Scientist: The target is a bacterial DUF1858 domain-containing protein: MTSSGTVVHLQSKAMDRTGITREQLETMRIKDLLDAFPETAAVLYNHFGASCFGCPAVQKERLETGVLVHQADADHFYRDVMEEIQSVRTEKLD

The starting nanobody, numbered sequentially along its chain, is: QVQLVESGGGLVQPGGRLRLSCAASGFTGRIKLTQWYRQSPGTERELVAAIISENGRTDYGDSVKGRFTISRDNAKTTVYLEMNSLKPEDTATYYCSAINRRGEYWGRGTQVTVSS

Modelled complex:
């Protein structure tokens, strides 16, 4: 929590977005993914559900475990995650 | 500058209703996910509700399912939390959170107190 205002205190950890691979993603913990690539929160929510964000133990799990637990389609899940991390979003803005 | 401003909190009797608002301004880039969290003194922060910007999908914490509803206005700049059938256990500071590619942003919170 920041000490004042609405500005986020949390800083994403720097990781090379252009070099991330599915194999690297499979072994990351959910917490590590969200720290490095906060934009992927929506992808995780869409595939795993919002309840996983309210459970600290779930956030320590690896993505590959999360895919199995939530019965997600692994190929589509990792494609969506990689697209979110690597995309240049220039066509539609809110 | 980026701002998230919560409003609508207050004191209400058990069984009552409140509507919280979270107004977002100054964001560069698309907000991907908006969430409501709450926290009582001495406890960990608890997810209450979330809404995905892209498809409008919502989900809720187990303790509020069926009683609370998260929604967005047509301009997609304000997210609401409608709270029905309020219980003393819902007493907490409620925080709005928005996430985009640049990070996670939080409001200052609004107090909700449910007391007879």

Colleague: Every structure and binding outcome here is a computed prediction, not a measurement.

Scientist: The binder's Lys32 forms a salt bridge with target Glu84 near the like-charged Arg89, and its Arg101 lies against target Arg17 and Glu39. How would p.Lys32His with p.Arg101His change the interaction?

Colleague: It would weaken it greatly, by prediction, leaving no reliable pose. Mostly neutral histidine may serve those glutamates poorly, though neither mutation can be blamed alone.

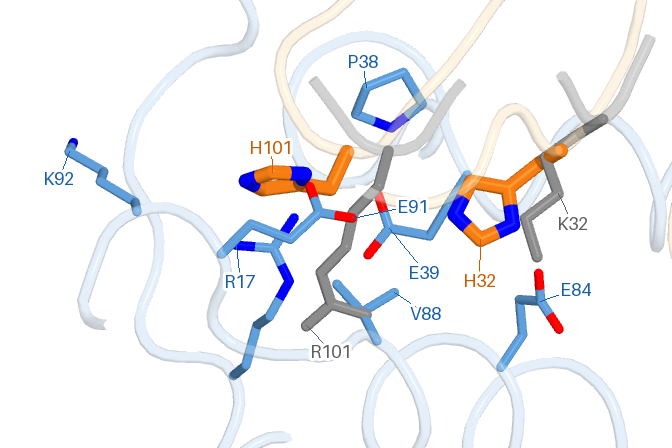
Mutations p.Lys32His and p.Arg101His, old side chains gray and new orange, with target Arg17, Glu39 and Glu84 in blue. In every panel, a dashed line is a polar contact in that particular model; only those that persist from model to model count as bonds in the text.

Scientist: In the binder's CDR3 loop, Ile99 rests on target Pro38, which Gly103 grazes. Tell me if p.Ile99Leu with p.Gly103Tyr compromises binding.

Colleague: Yes, predicted binding is badly compromised, and the candidate's placement is uncertain. Altered branching or added bulk may spoil the fit around that proline.

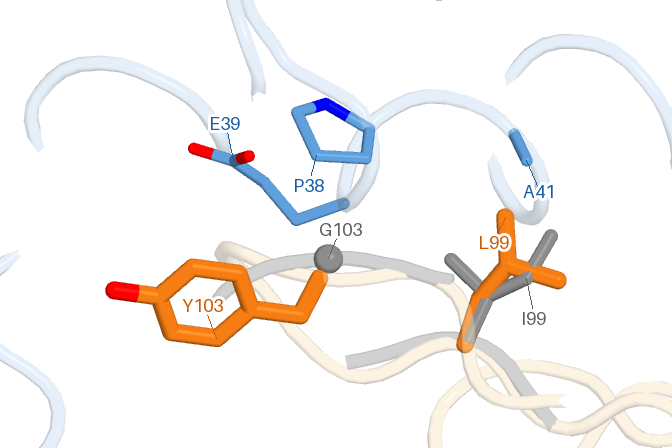
Mutations p.Ile99Leu and p.Gly103Tyr, overlaid on the parent's pose near target Pro38.

Scientist: Asp59, in CDR2, touches target Ala50 and hydrogen-bonds to its backbone. Does the p.Asp59Val candidate hold on more tightly?

Colleague: Seemingly not; its modelled grip loosens, with no dependable pose. Valine's side chain cannot hydrogen-bond, which may explain it.

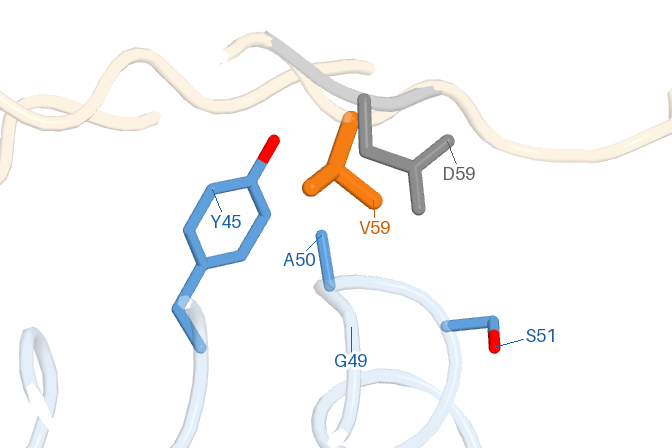
Mutation p.Asp59Val, overlaid on the parent's pose near target Tyr45 and Ala50.

Scientist: Tyr105, in CDR3, only brushes target Thr6 and Val8. What would p.Tyr105Asn do to the interaction?

Colleague: It is predicted to weaken it. No clear pose emerges, but the ring may cover this stretch of target better than a small amide.

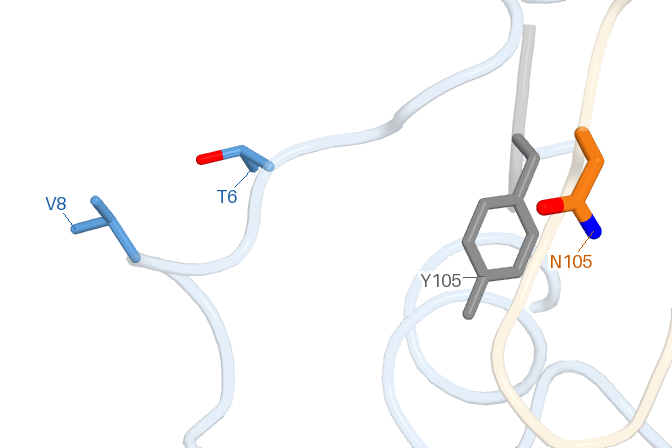
Mutation p.Tyr105Asn beside target Thr6 and Val8.

Scientist: Binder Gly103 just reaches target Pro38. Does p.Gly103Ser compromise binding?

Colleague: Yes, computed binding falls. The geometry is unresolved, but this position may need glycine's small size or backbone freedom.

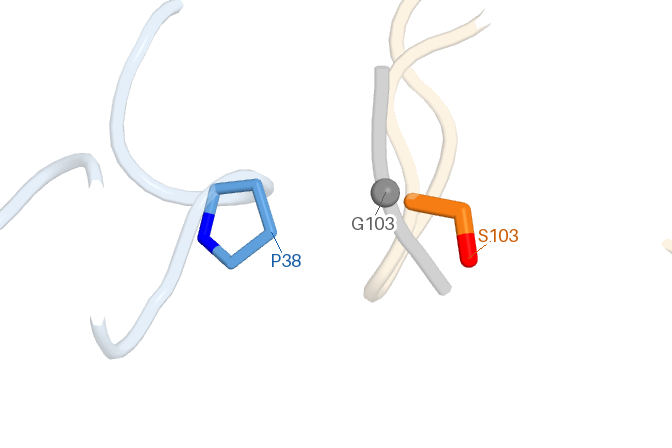
Mutation p.Gly103Ser, overlaid on the parent's pose near target Pro38.

Scientist: Leu33, in CDR1, sits against target Ala41 and Tyr45, while CDR3's Asn100 skims target Pro38 and Glu39. Does p.Leu33Trp with p.Asn100Glu tighten the hold?

Colleague: Seemingly not; the predicted hold is far looser, without a settled pose. Tryptophan could crowd the target helix, or glutamate could repel target Glu39; this pair cannot tell us which.

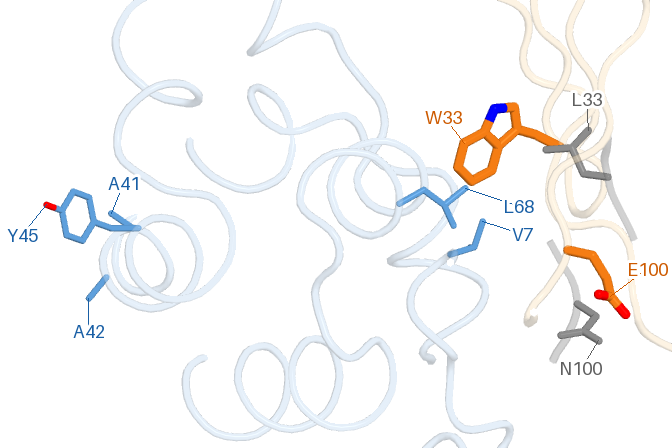
Mutations p.Leu33Trp and p.Asn100Glu with target Ala41, Ala42 and Tyr45.

Scientist: Back at binder Tyr105, lightly touching target Thr6 and Val8, how would p.Tyr105Glu change the interaction?

Colleague: It would sharply weaken the modelled interaction, leaving no trustworthy placement. As with asparagine, losing the ring probably hurts, and a charge beside valine may add a penalty.

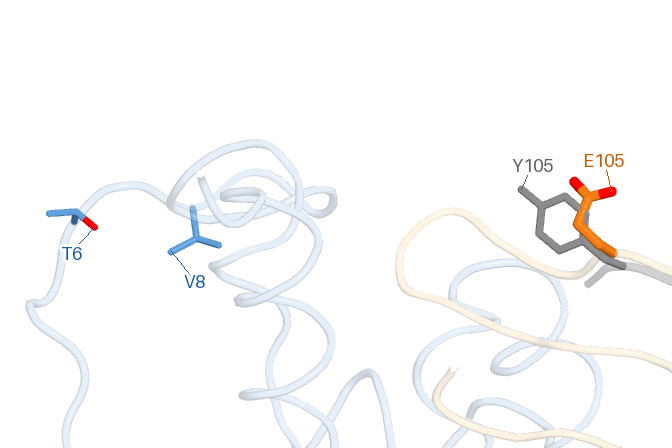
Mutation p.Tyr105Glu beside target Thr6 and Val8.

Scientist: Ile52, in CDR2, leans on target Tyr45 and Asn46. Tell me if p.Ile52Thr harms binding.

Colleague: Yes, severely, in the prediction. The new contacts are uncertain, but smaller, polar threonine probably gives up hydrophobic packing against the tyrosine.

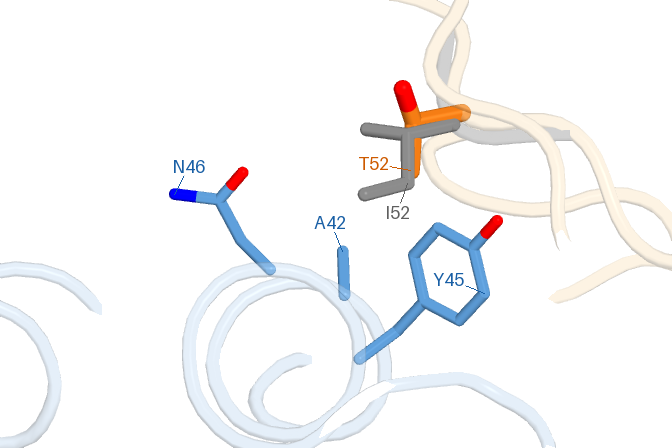
Mutation p.Ile52Thr, overlaid on the parent's pose near target Tyr45 and Asn46.

Scientist: Binder Asp59 bonds to target Ala50's backbone, and binder Arg101 meets target Arg17 and Glu39. Does p.Asp59Glu with p.Arg101Tyr hold on more tightly?

Colleague: Seemingly yes; predicted binding improves, and this becomes the parent. Glu59 trades the hydrogen bond for packing across target Tyr45, Gly49 and Ala50. Tyr101 meets target Glu39, Val88 and Leu93, its backbone bonding to Ser12, and binder Lys32 now also packs against target Glu84. Relieving repulsion from target Arg17 may help, but this candidate doesn't separate the two mutations.

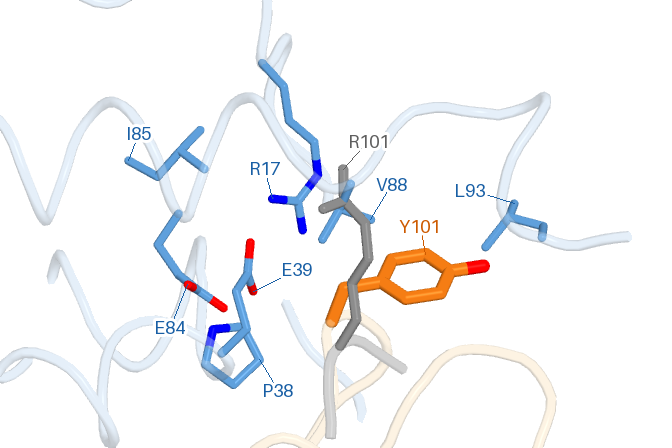
Mutation p.Arg101Tyr among target Arg17, Glu39, Val88 and Leu93.

Scientist: With that tyrosine against target Glu39, Val88 and Leu93, how would p.Tyr101Trp change the interaction?

Colleague: It likely wouldn't; the prediction is similar, so the parent stays. Tryptophan keeps the backbone bond to target Ser12 and touches Val88 and Lys92, while binder Leu4 leaves target Val7. Either large ring seems to serve.

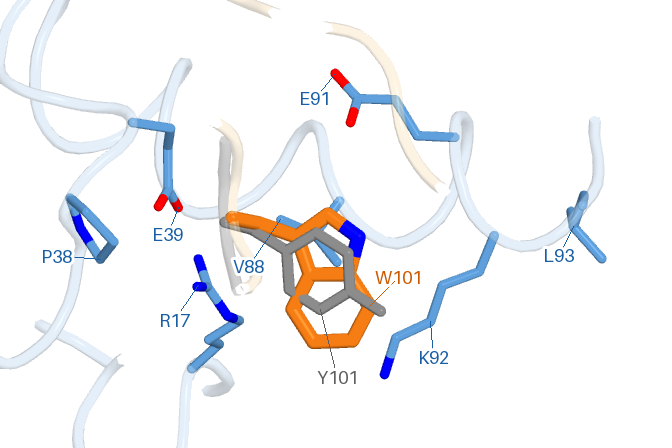
Mutation p.Tyr101Trp with target Glu39, Val88 and Lys92.

Scientist: Binder Lys32 lies along target Glu39 and Glu84, salt-bridging the latter. Tell me if p.Lys32Gly compromises binding.

Colleague: Yes, expected binding drops steeply, and no pose is convincing. Removing both charge and packing between two acids is the likely cause.

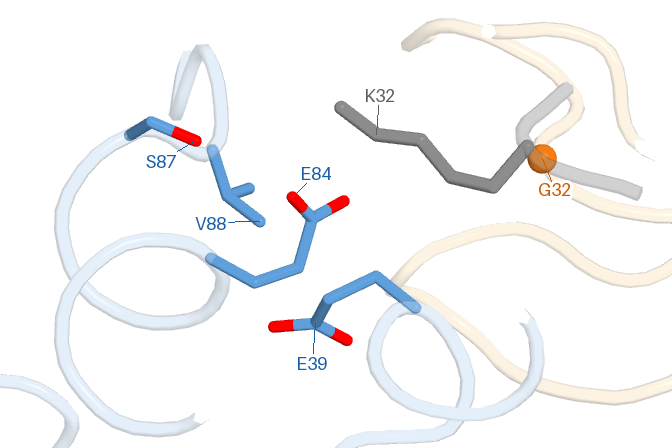
Mutation p.Lys32Gly with target Glu39 and Glu84.

Scientist: Starting from that same lysine, against target Glu39 and Glu84, does p.Lys32Arg grip more tightly?

Colleague: Seemingly yes; the computed grip tightens, making this the parent. Arg32 keeps those contacts, adding a salt bridge to target Glu91 and a hydrogen bond to Ser87. Binder Arg30 also engages target Glu84 and Glu91, although some packing elsewhere is lost. Arginine's broad, charged tip probably spans this acidic patch better.

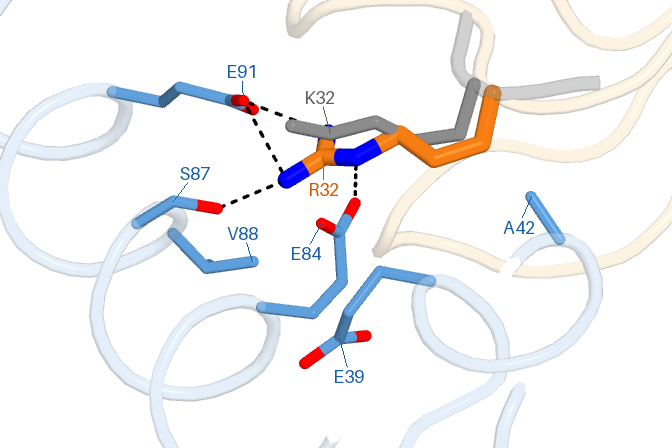
Mutation p.Lys32Arg among target Glu39, Glu84, Ser87 and Glu91.

Scientist: Binder Tyr101 now rests on target Glu39, Val88 and Lys92. How would p.Tyr101Leu affect the interaction?

Colleague: It is predicted to weaken it greatly. Leucine touches target Val88 and Glu91 but loses Glu39 and Lys92, and binder Arg30 loses its bridge to target Glu84. Hydrophobicity without a broad ring seems insufficient.

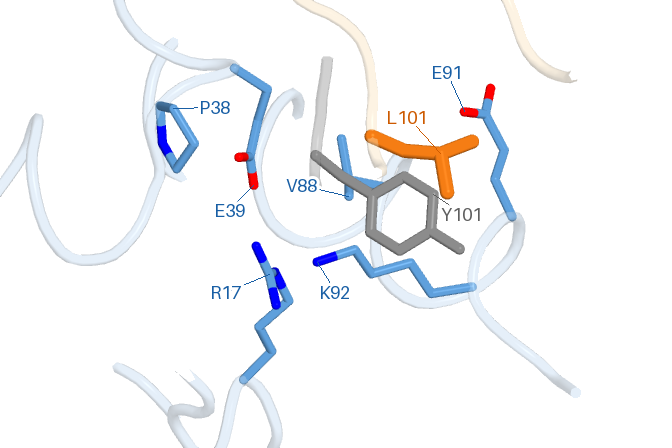
Mutation p.Tyr101Leu with target Glu39, Val88 and Glu91.

Scientist: Given those same tyrosine contacts, does p.Tyr101Trp compromise binding in this parent?

Colleague: No, modelled binding is about the same, and tyrosine stays. Tryptophan covers target Glu39, Val88, Glu91 and Lys92, while binder Val2 leaves target Val7. Again, a large aromatic face appears to be what counts.

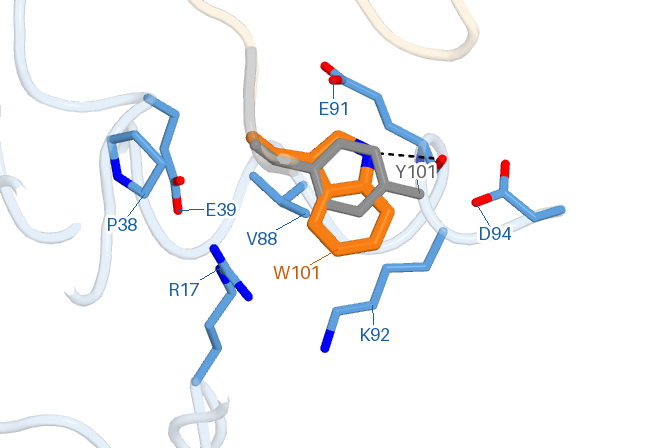
Mutation p.Tyr101Trp among target Glu39, Val88, Glu91 and Lys92.

Scientist: The binder's own Ala50, in CDR2, makes no consistent target contact. Does p.Ala50Gly hold on more tightly?

Colleague: Seemingly yes; predicted binding strengthens, and the mutation joins the parent. Gly50 hardly reaches target Tyr45, but binder Arg32, Leu33 and Gln35 gain packing against target Ala42, Phe53 and Tyr45, respectively. Removing a methyl group may let the surfaces settle closer.

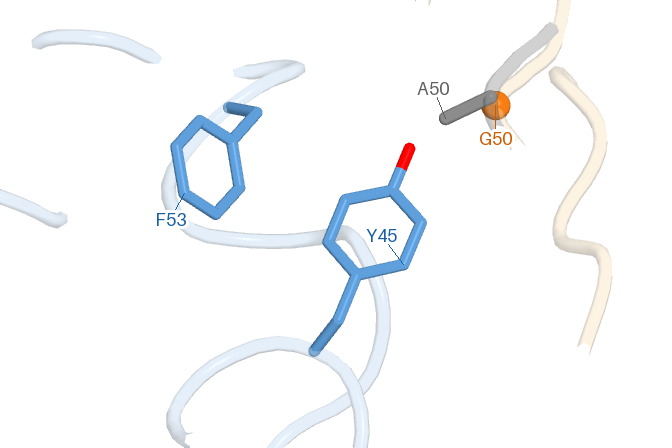
Mutation p.Ala50Gly near target Tyr45 and Phe53.

Scientist: Binder Tyr101 still contacts target Glu39, Val88 and Lys92. How would the reversion p.Tyr101Arg change the interaction?

Colleague: It would greatly weaken the computed interaction. Arginine salt-bridges target Glu39 and hydrogen-bonds to Ser87 and the Ile85 backbone, but sits against positive Arg17. Binder Arg30 and Arg32 also lose hydrogen bonds. Repulsion and disturbed neighbors probably outweigh the new bonds.

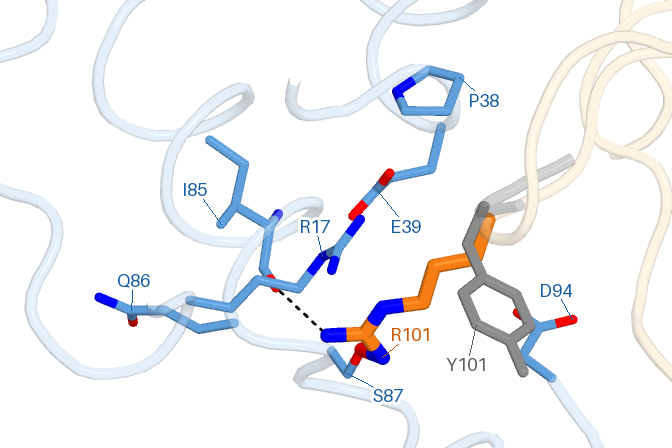
Mutation p.Tyr101Arg among target Arg17, Glu39, Ile85 and Ser87.

Scientist: Binder Gly50 only grazes target Tyr45. Tell me if p.Gly50Trp compromises binding.

Colleague: Yes, predicted binding suffers heavily, with no credible pose. Since even alanine fares worse than glycine, there is probably no room for tryptophan.

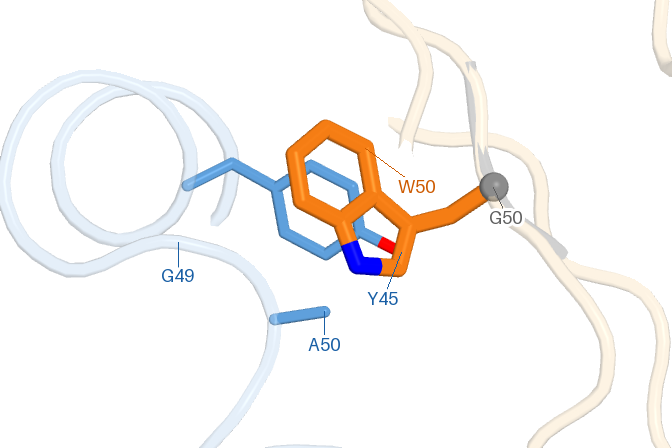
Mutation p.Gly50Trp, overlaid on the parent's pose near target Tyr45, Gly49 and Ala50.

Scientist: Arg102, in CDR3, hydrogen-bonds through its backbone to target His9 and Ser12. Does p.Arg102Tyr tighten the hold?

Colleague: Seemingly not; the modelled hold is much looser. Tyrosine keeps the bond to target His9 and reaches Leu93 and Asp94, but loses Ser12. Binder Tyr101 changes partners, and binder Leu47 leaves target Phe53. The ring may draw the loop away from its backbone pairing.

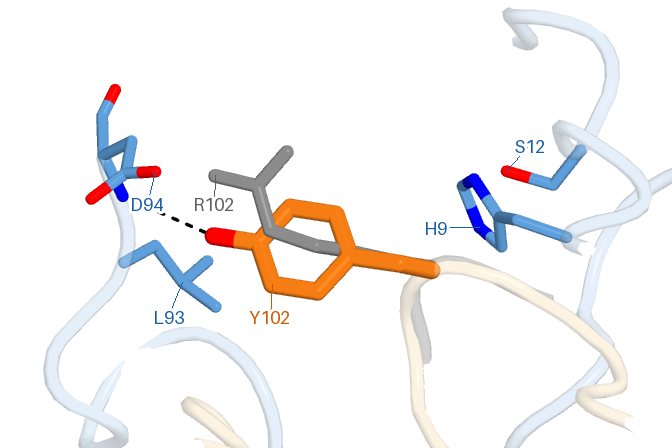
Mutation p.Arg102Tyr with target His9, Ser12, Leu93 and Asp94.

Scientist: Arg57, in CDR2, lies against target Asn46 and hydrogen-bonds to its backbone. How would p.Arg57Val change the interaction?

Colleague: It is expected to weaken it. Valine scarcely meets that asparagine, and binder Gln35 loses its packing against target Tyr45. The site probably needs a long hydrogen-bond donor.

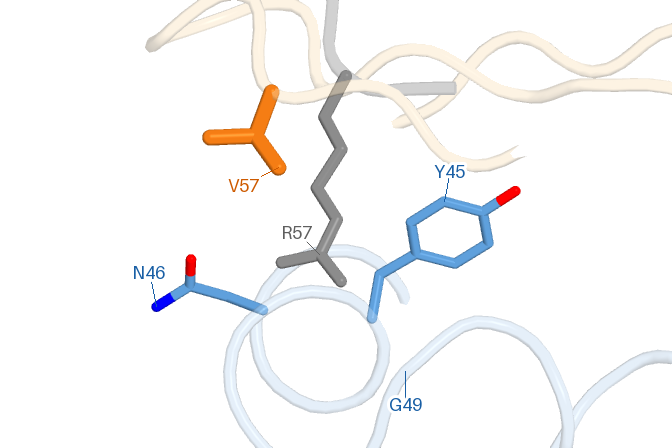
Mutation p.Arg57Val near target Tyr45 and Asn46.

Scientist: Which design comes out best overall?

Colleague: The one carrying p.Lys32Arg, p.Ala50Gly, p.Asp59Glu and p.Arg101Tyr. It is predicted to bind far better than the start, with a confidently modelled interface: QVQLVESGGGLVQPGGRLRLSCAASGFTGRIRLTQWYRQSPGTERELVAGIISENGRTEYGDSVKGRFTISRDNAKTTVYLEMNSLKPEDTATYYCSAINYRGEYWGRGTQVTVSS

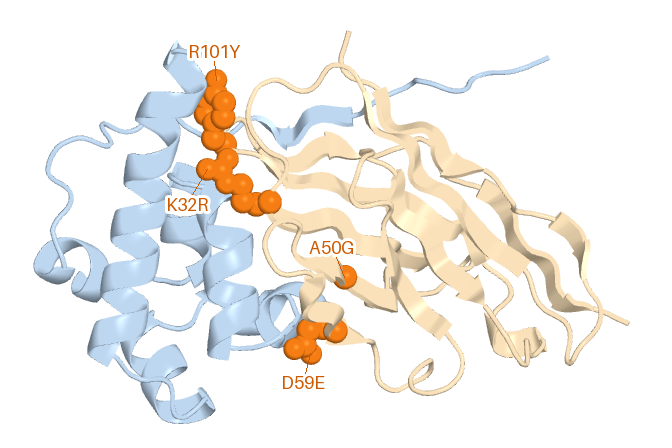
The whole complex, target pale blue and binder pale orange, with side chains that differ from the start as orange spheres.

Scientist: So what does this target want from a binder?

Colleague: The predictions favor positive charge facing target Glu84 and Glu91, supplied by binder Arg30 and Arg32. At binder position 101 they favor tyrosine or tryptophan, lying across target Glu39, Val88 and Lys92.

Around target Tyr45 and Asn46, they favor a close fit: the binder's hydrophobic Leu33 and Ile52, tiny Gly50 and hydrogen-bonding Arg57. Binder Glu59 fits there too, though its own contribution is never isolated. Along the target's N-terminal strand, binder Arg102, Glu104 and Trp106 supply backbone hydrogen bonds, with Tyr105 packed alongside.

In the binder, the predictions argue against leucine or arginine at 101, stripping the side chain from 32, bulk at 50, threonine at 52, valine at 57 or 59, and tyrosine at 102. They also favor keeping Gly103 and the ring at 105, where faint starting contacts do not mean a residue is free to change.